The target was a PilZ domain-containing protein from unclassified Betaproteobacteria.

Target sequence: MRNRELRGEARISVRQRGTLKAEIDWFPCLIQDMSGSGFLVLCSREVVVGQVLDFRCELFPGKRLECKIEVRHVSDAGVGTRIVEIDQRGADLCQLYLQEQYSERLNRSG

Starting sequence of the 94-residue minibinder: MRKLSKKEKKQLKKAYKKLVKILKKYLGKEITKKEIEEIIKLLEKNGYENIQVGEDDGNIYAFFDDDKNVLFMLAFDKKTLKIYNIGNLMQPIQ

All structures and binding outcomes here were predicted by computer, and none was measured.

## Leu71→Asp

Swapping Leu71→Asp greatly compromised predicted affinity. Leu71, on the binder's third strand, had rested against the target's Arg17, but the variant could not be placed on the target with confidence. Aspartate might seem a natural partner for arginine, yet this spot probably needed a nonpolar surface. The starting design remained the template.

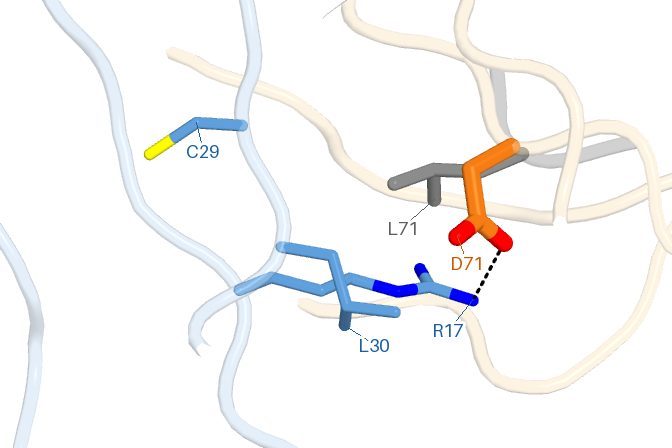
Leu71→Asp near the target's Arg17, Cys29 and Leu30, with the old side chain gray, the new one orange and target residues blue. Throughout, dashed lines are the polar contacts of just the one model drawn; the description keeps to bonds found in a majority of the models.

## Asp65→Glu

With Asp65→Glu, predicted binding deteriorated sharply. Asp65, on the binder's second strand, had formed a salt bridge with the target's Arg17. Glutamate kept the charge but added a carbon, and no reliable binding arrangement emerged, suggesting that the bridge depended on precise reach.

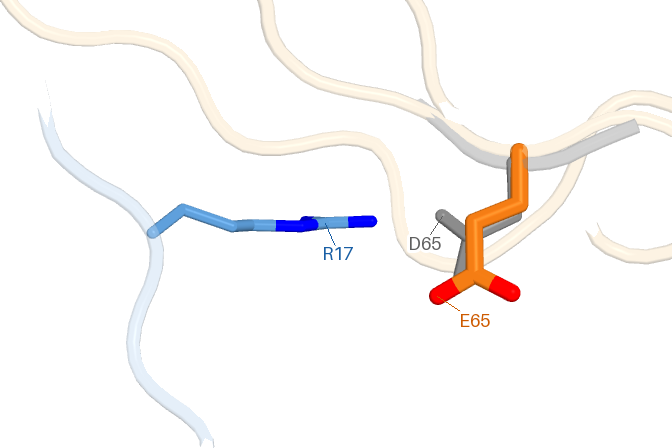
Asp65→Glu, overlaid on the template's pose, beside the target's Arg17.

## Leu89→His

The Leu89→His variant lost much of the template's modelled binding strength. From the binder's fourth strand, Leu89 had nestled against the target's Cys29, Leu42, Cys43 and Ser44. Histidine left the complex poorly defined, perhaps because a flat, polar ring was a bad match for this mostly hydrophobic patch.

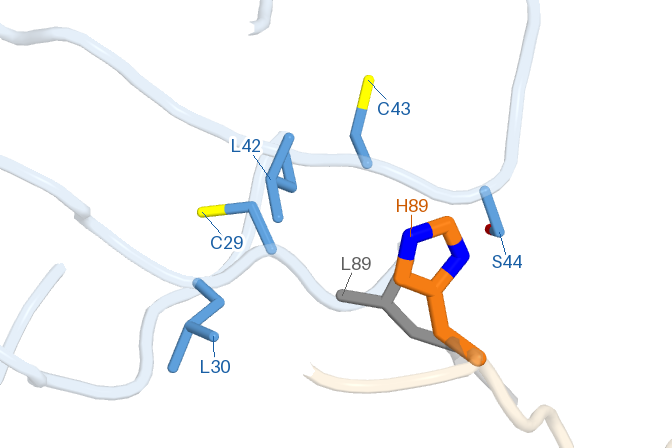
Leu89→His, overlaid on the template's pose, with the target's Cys29, Leu30, Leu42, Cys43 and Ser44.

## Tyr61→Phe

When Tyr61→Phe was introduced, predicted binding improved. Both rings, on the binder's second strand, lay against the target's Thr19 and Trp26. Elsewhere, binder Asp56 stopped packing against target Arg56, and binder Phe63 against target Thr19. The contacts did not explain the gain, though the hydroxyl at the ring's tip may have fitted poorly. This variant became the template.

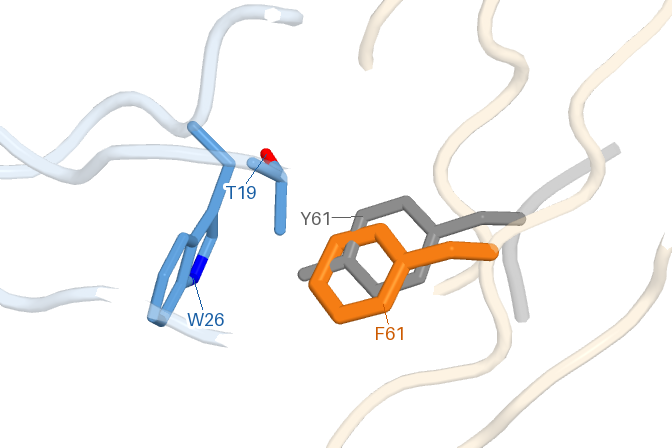
Tyr61→Phe beside the target's Thr19 and Trp26.

## Phe63→Ile

The computed effect of Phe63→Ile was a reduction in binding. Phe63, also on the second strand, had covered the target's Arg17 and Gly18, whereas isoleucine reached only Arg17. Binder Met1 also lost touch with target Leu42 and Gly78, although binder Asp56 regained its packing with target Arg56. A broad ring probably covered this stretch of target strand better than a small, branched side chain. The template kept Phe63.

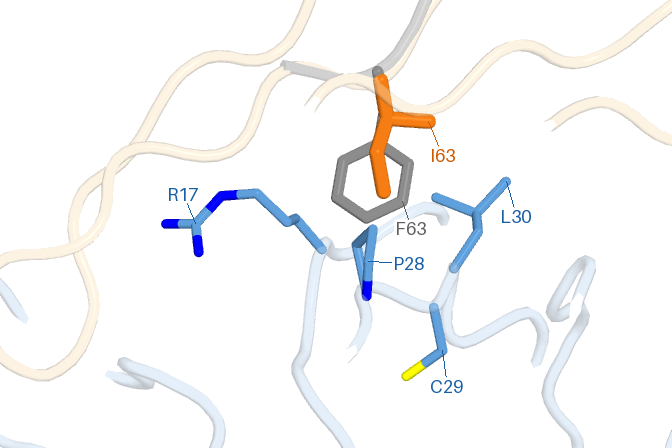
Phe63→Ile, with the old binder overlaid on the new pose, near the target's Arg17, Pro28, Cys29 and Leu30.

## Asp65→Gln

Predicted affinity was severely compromised by Asp65→Gln. Glutamine, longer and uncharged, could not reproduce the salt bridge to the target's Arg17, and the binder found no dependable position. Since glutamate had fared badly too, aspartate's short length seemed to matter, and charge alone was not enough.

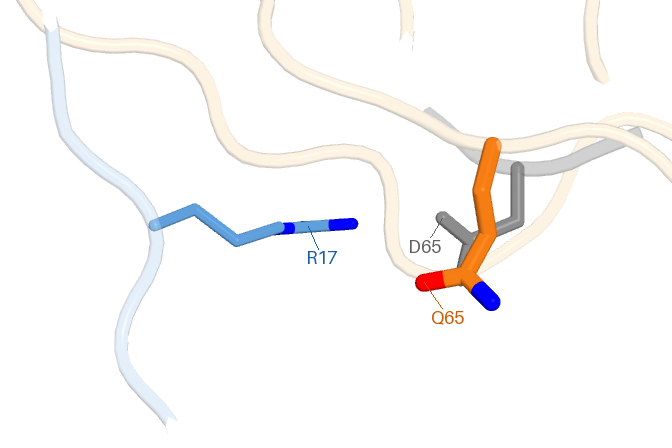
Asp65→Gln, overlaid on the template's pose, beside the target's Arg17.

## Gly54→Met

With Gly54→Met, predicted binding improved on the template. Gly54, on the binder's first strand, had only grazed the target's Glu58. Methionine stretched across the target's Arg56, Cys57, Glu58 and Arg64. Charged residues like these still have nonpolar stems, and a flexible hydrophobic side chain probably gained by lying along them. Binder Phe63 also recovered its contact with target Thr19, while binder Met1 left target Gly78. The new template carried both Phe61 and Met54.

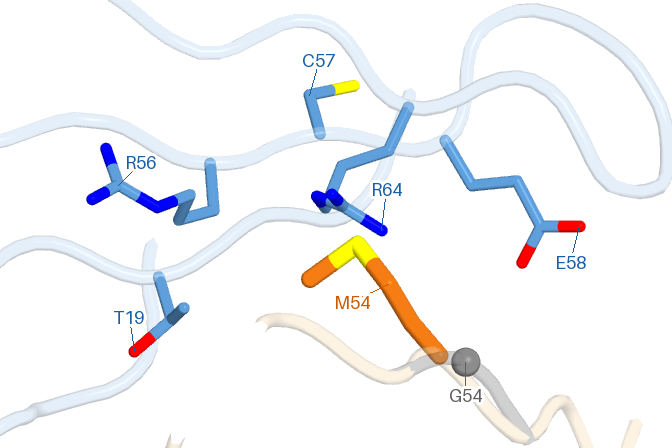
Gly54→Met with the target's Thr19, Arg56, Cys57, Glu58 and Arg64.

## Phe64→Leu

The Phe64→Leu variant was predicted to bind far more weakly than the template. Phe64, on the binder's second strand, had only brushed the target's Arg17, and leucine made no lasting contact. So small a change at the interface hardly explained the loss. The ring may instead have supported the binder's own fold, between Phe63 and Asp65.

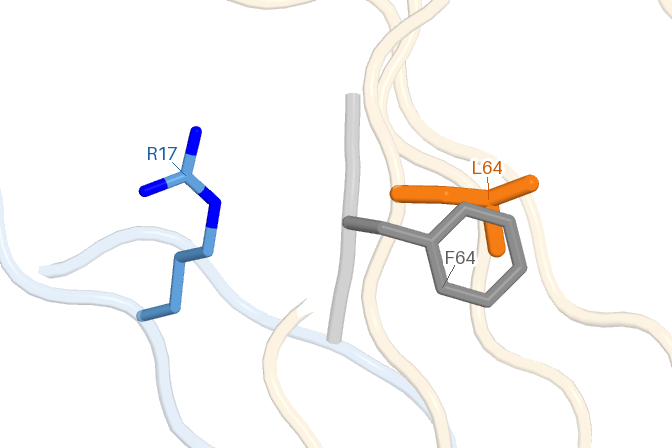
Phe64→Leu near the target's Arg17.

## Asn50→Val

When Asn50→Val was introduced, modelled binding declined. Asn50, in a binder loop, had made a backbone hydrogen bond with the target's Arg17. Valine held no consistent contact, and binder Gln52 lost its own hydrogen bond to Arg17. Binder Ile51 now leaned on that arginine and binder Asp57 formed a salt bridge with target Arg64, but these apparently did not compensate. Asparagine may have allowed a loop shape that branched valine disfavored, and it stayed in the template.

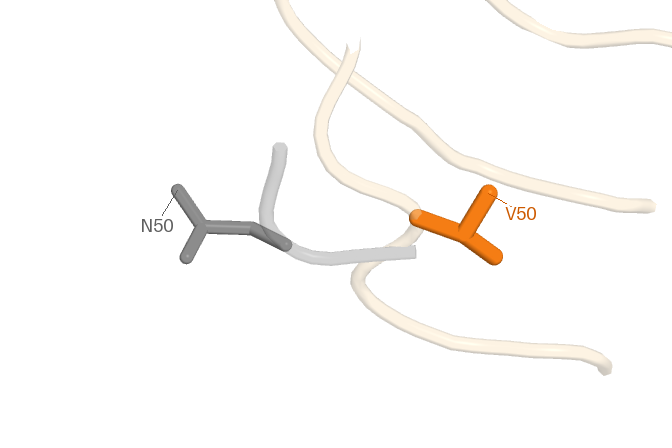
Asn50→Val, with the old binder overlaid on the new pose and no target residue close enough to be drawn.

## Asn88→Tyr

The effect of Asn88→Tyr on predicted binding was roughly neutral. Asn88, on the binder's fourth strand, had sat at the fringe of the target's Pro28 and Ser44. Tyr88 made a backbone hydrogen bond with Ser44, but the new bond brought no clear benefit, and the swap was not carried forward.

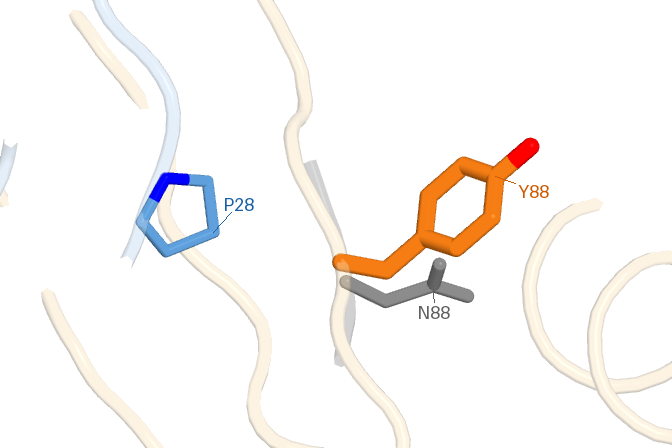
Asn88→Tyr beside the target's Pro28.

## Val53→Lys

Expected affinity was badly compromised by Val53→Lys. Val53, on the binder's first strand, had made only marginal contact with the target's Glu58. Lysine could in principle have paired with that acid, but the variant had no well-defined place on the target. The contacts offered little explanation; valine, which favors strands, may have steadied the segment carrying Met54.

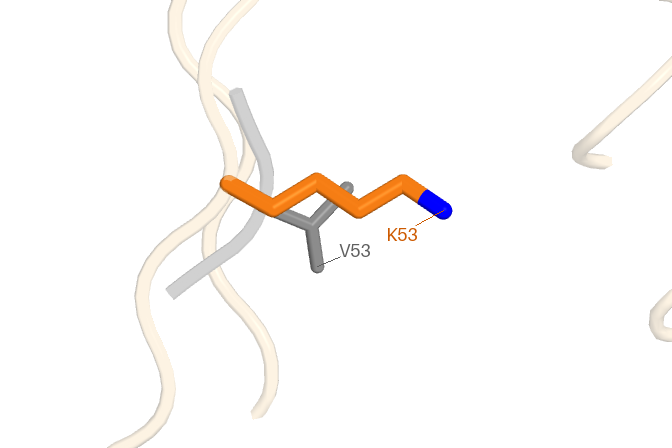
Val53→Lys, overlaid on the template's pose, with no target residue close enough to be drawn.

## Phe61→Leu

With Phe61→Leu, computed binding deteriorated steeply. The binder's ring had lain against the target's Thr19 and Trp26, and with leucine the docking became uncertain. Both residues are hydrophobic, so the loss suggested that the flat shape of a ring mattered beside the tryptophan.

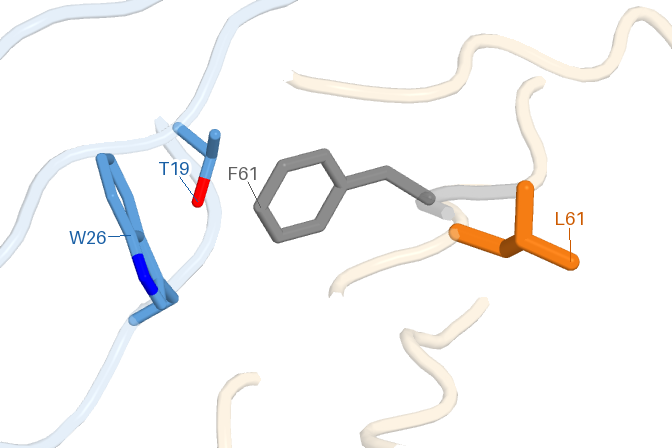
Phe61→Leu, overlaid on the template's pose, beside the target's Thr19 and Trp26.

## Asn69→Asp

The Asn69→Asp variant kept about the same predicted strength as the template. Asn69, on the binder's third strand, had just skimmed the target's Arg15. Aspartate formed no persistent contact, so a negative charge near an arginine did not by itself yield a salt bridge. The template was unchanged.

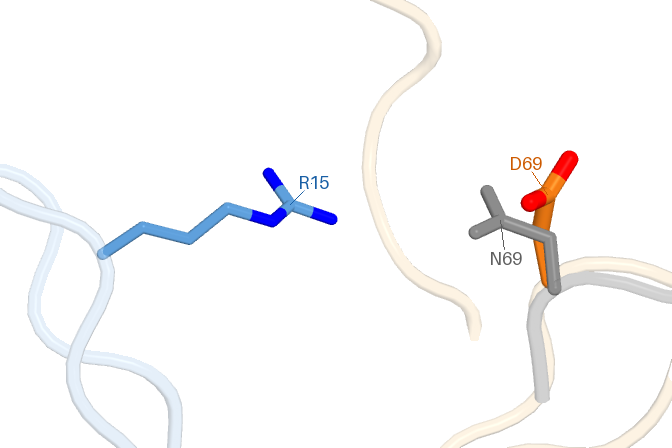
Asn69→Asp near the target's Arg15.

## Ile51→Ser

When Ile51→Ser was introduced, predicted binding declined dramatically. Ile51, in a binder loop, had scarcely met the target's Arg17, whereas serine both hydrogen-bonded to it and pressed against it. Binder Asp67 also gained a salt bridge to Arg17, and binder Leu71 reached target Pro28 and Leu30.

However, binder Asn50 lost its backbone hydrogen bond to Arg17, and binder Met1 lost both its contact with target Cys43 and its backbone pairing with target Ser75. Removing the isoleucine may have shifted the binder in a way the new contacts could not repay. The template kept Ile51.

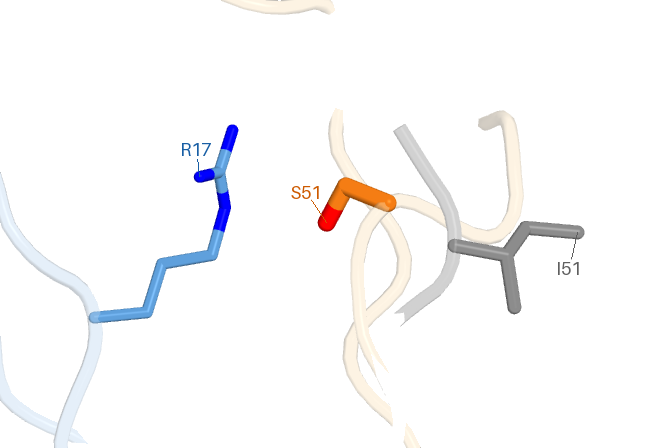
Ile51→Ser beside the target's Arg17.

## Leu71→Met

The computed effect of Leu71→Met was essentially neutral. Methionine preserved the contact with the target's Arg17 and extended to its Pro28, while binder Met1 picked up target Gly78 and binder Leu89 picked up target Leu30. Set beside the aspartate result, this suggested that position 71 needed nonpolar character more than an exact shape. Leucine stayed in the template.

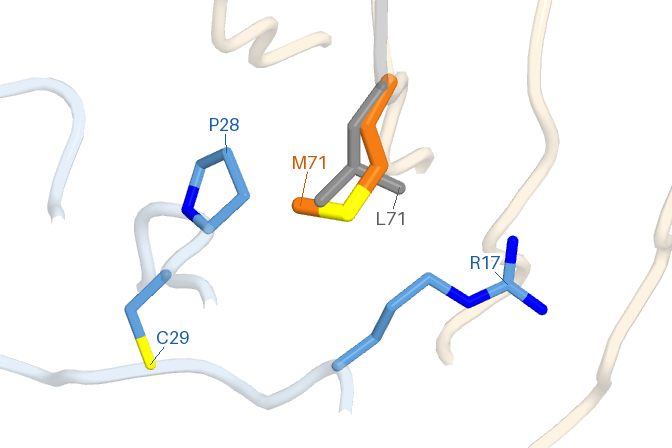
Leu71→Met with the target's Arg17, Pro28 and Cys29.

## Phe61→His

Predicted affinity was little altered by Phe61→His. Histidine lay against the target's Thr19 and Trp26, as phenylalanine had. Binder Met1 gained contact with target Gly78 and binder Asp56 with target Arg56, while binder Phe63 lost target Thr19. A polar ring was thus tolerated where leucine was not, pointing to a preference for compact aromatics and suggesting that tyrosine's drawback had been its extra length. Phe61 was retained.

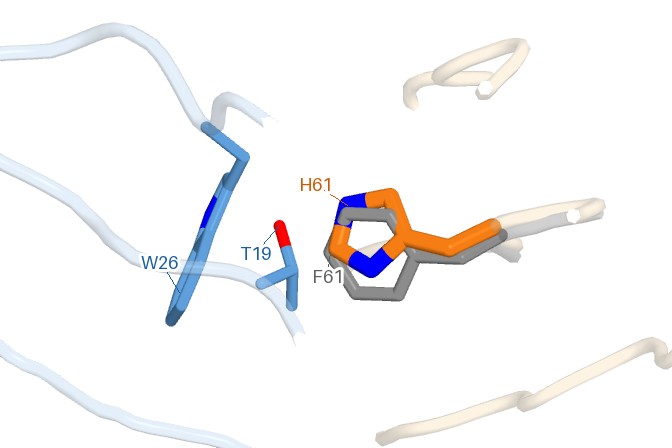
Phe61→His beside the target's Thr19 and Trp26.

## Met73→Ile

With Met73→Ile, modelled binding deteriorated heavily. From the binder's third strand, Met73 had run along the target's Trp26, Phe27 and Pro28. The isoleucine variant gave no trustworthy complex, probably because its shorter, stiffer side chain could not follow that surface. The swap was dropped.

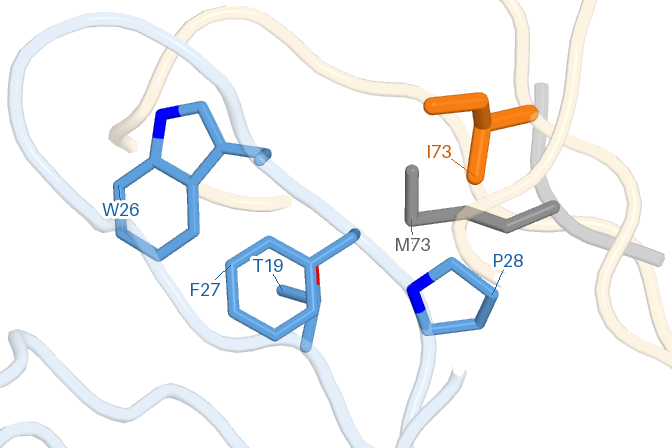
Met73→Ile, overlaid on the template's pose, with the target's Thr19, Trp26, Phe27 and Pro28.

## Asn88→Phe

The Asn88→Phe variant roughly matched the template's predicted strength. Like asparagine, phenylalanine only grazed the target's Pro28 and Ser44, and elsewhere binder Met1 gained contact with target Gly78. As with tyrosine, a ring seemed to find little to grip at this edge, so Asn88 remained.

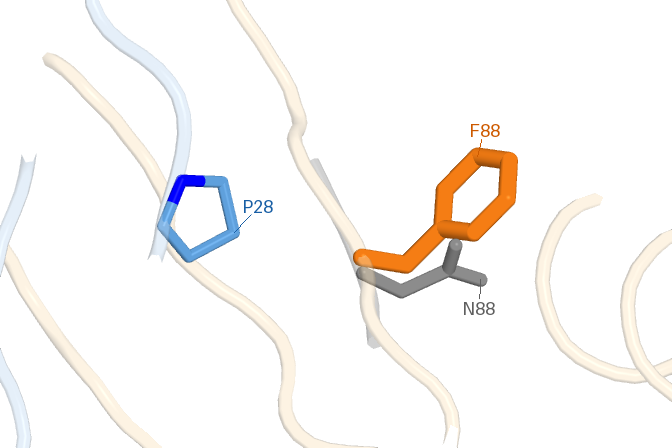
Asn88→Phe beside the target's Pro28.

## The final design

The best design carried Tyr61→Phe + Gly54→Met. It was predicted to bind far better than the starting design, with a confidently modelled interface.

Final sequence: MRKLSKKEKKQLKKAYKKLVKILKKYLGKEITKKEIEEIIKLLEKNGYENIQVMEDDGNIFAFFDDDKNVLFMLAFDKKTLKIYNIGNLMQPIQ

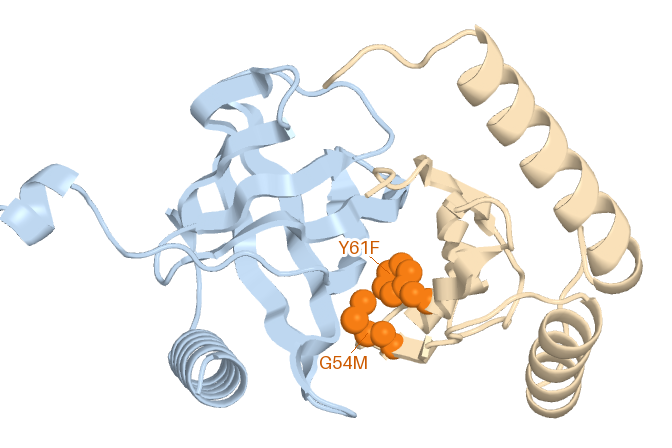
The whole final complex, with the target pale blue, the binder pale orange and the side chains that differ from the start as orange spheres.

## What this target wants from a binder

The predictions favored a binder that laid well-fitted side chains across the target's strands. They called for a compact ring, Phe or His, at binder position 61 against target Thr19 and Trp26, and for Phe63 over target Arg17 to Thr19. They also favored flexible methionines at binder position 54, across target Arg56 to Glu58 and Arg64, and at 73, along target Trp26 to Pro28. Binder Leu89 suited the patch around target Cys29 and Cys43.

The target's Arg17 was a hub with mixed needs. It was best served by the binder's short, acidic Asp65, hydrogen bonds from Asn50 and Gln52, and nonpolar Leu or Met at 71. The binder's terminal segments added contacts, including Met1 with target Ser75 and Gln91 with target Arg15, though no swap tested them directly.

The predictions argued against lengthening the side chain at binder position 65, putting an acid at 71 or histidine at 89, giving up the rings at 61 and 63, or using branched residues at 50 and 73. They also favored keeping binder Ile51, Val53 and Phe64, which hardly met the target but may have held the binding surface in shape. Positions 69 and 88 tolerated the swaps tried, with no predicted gain in binding.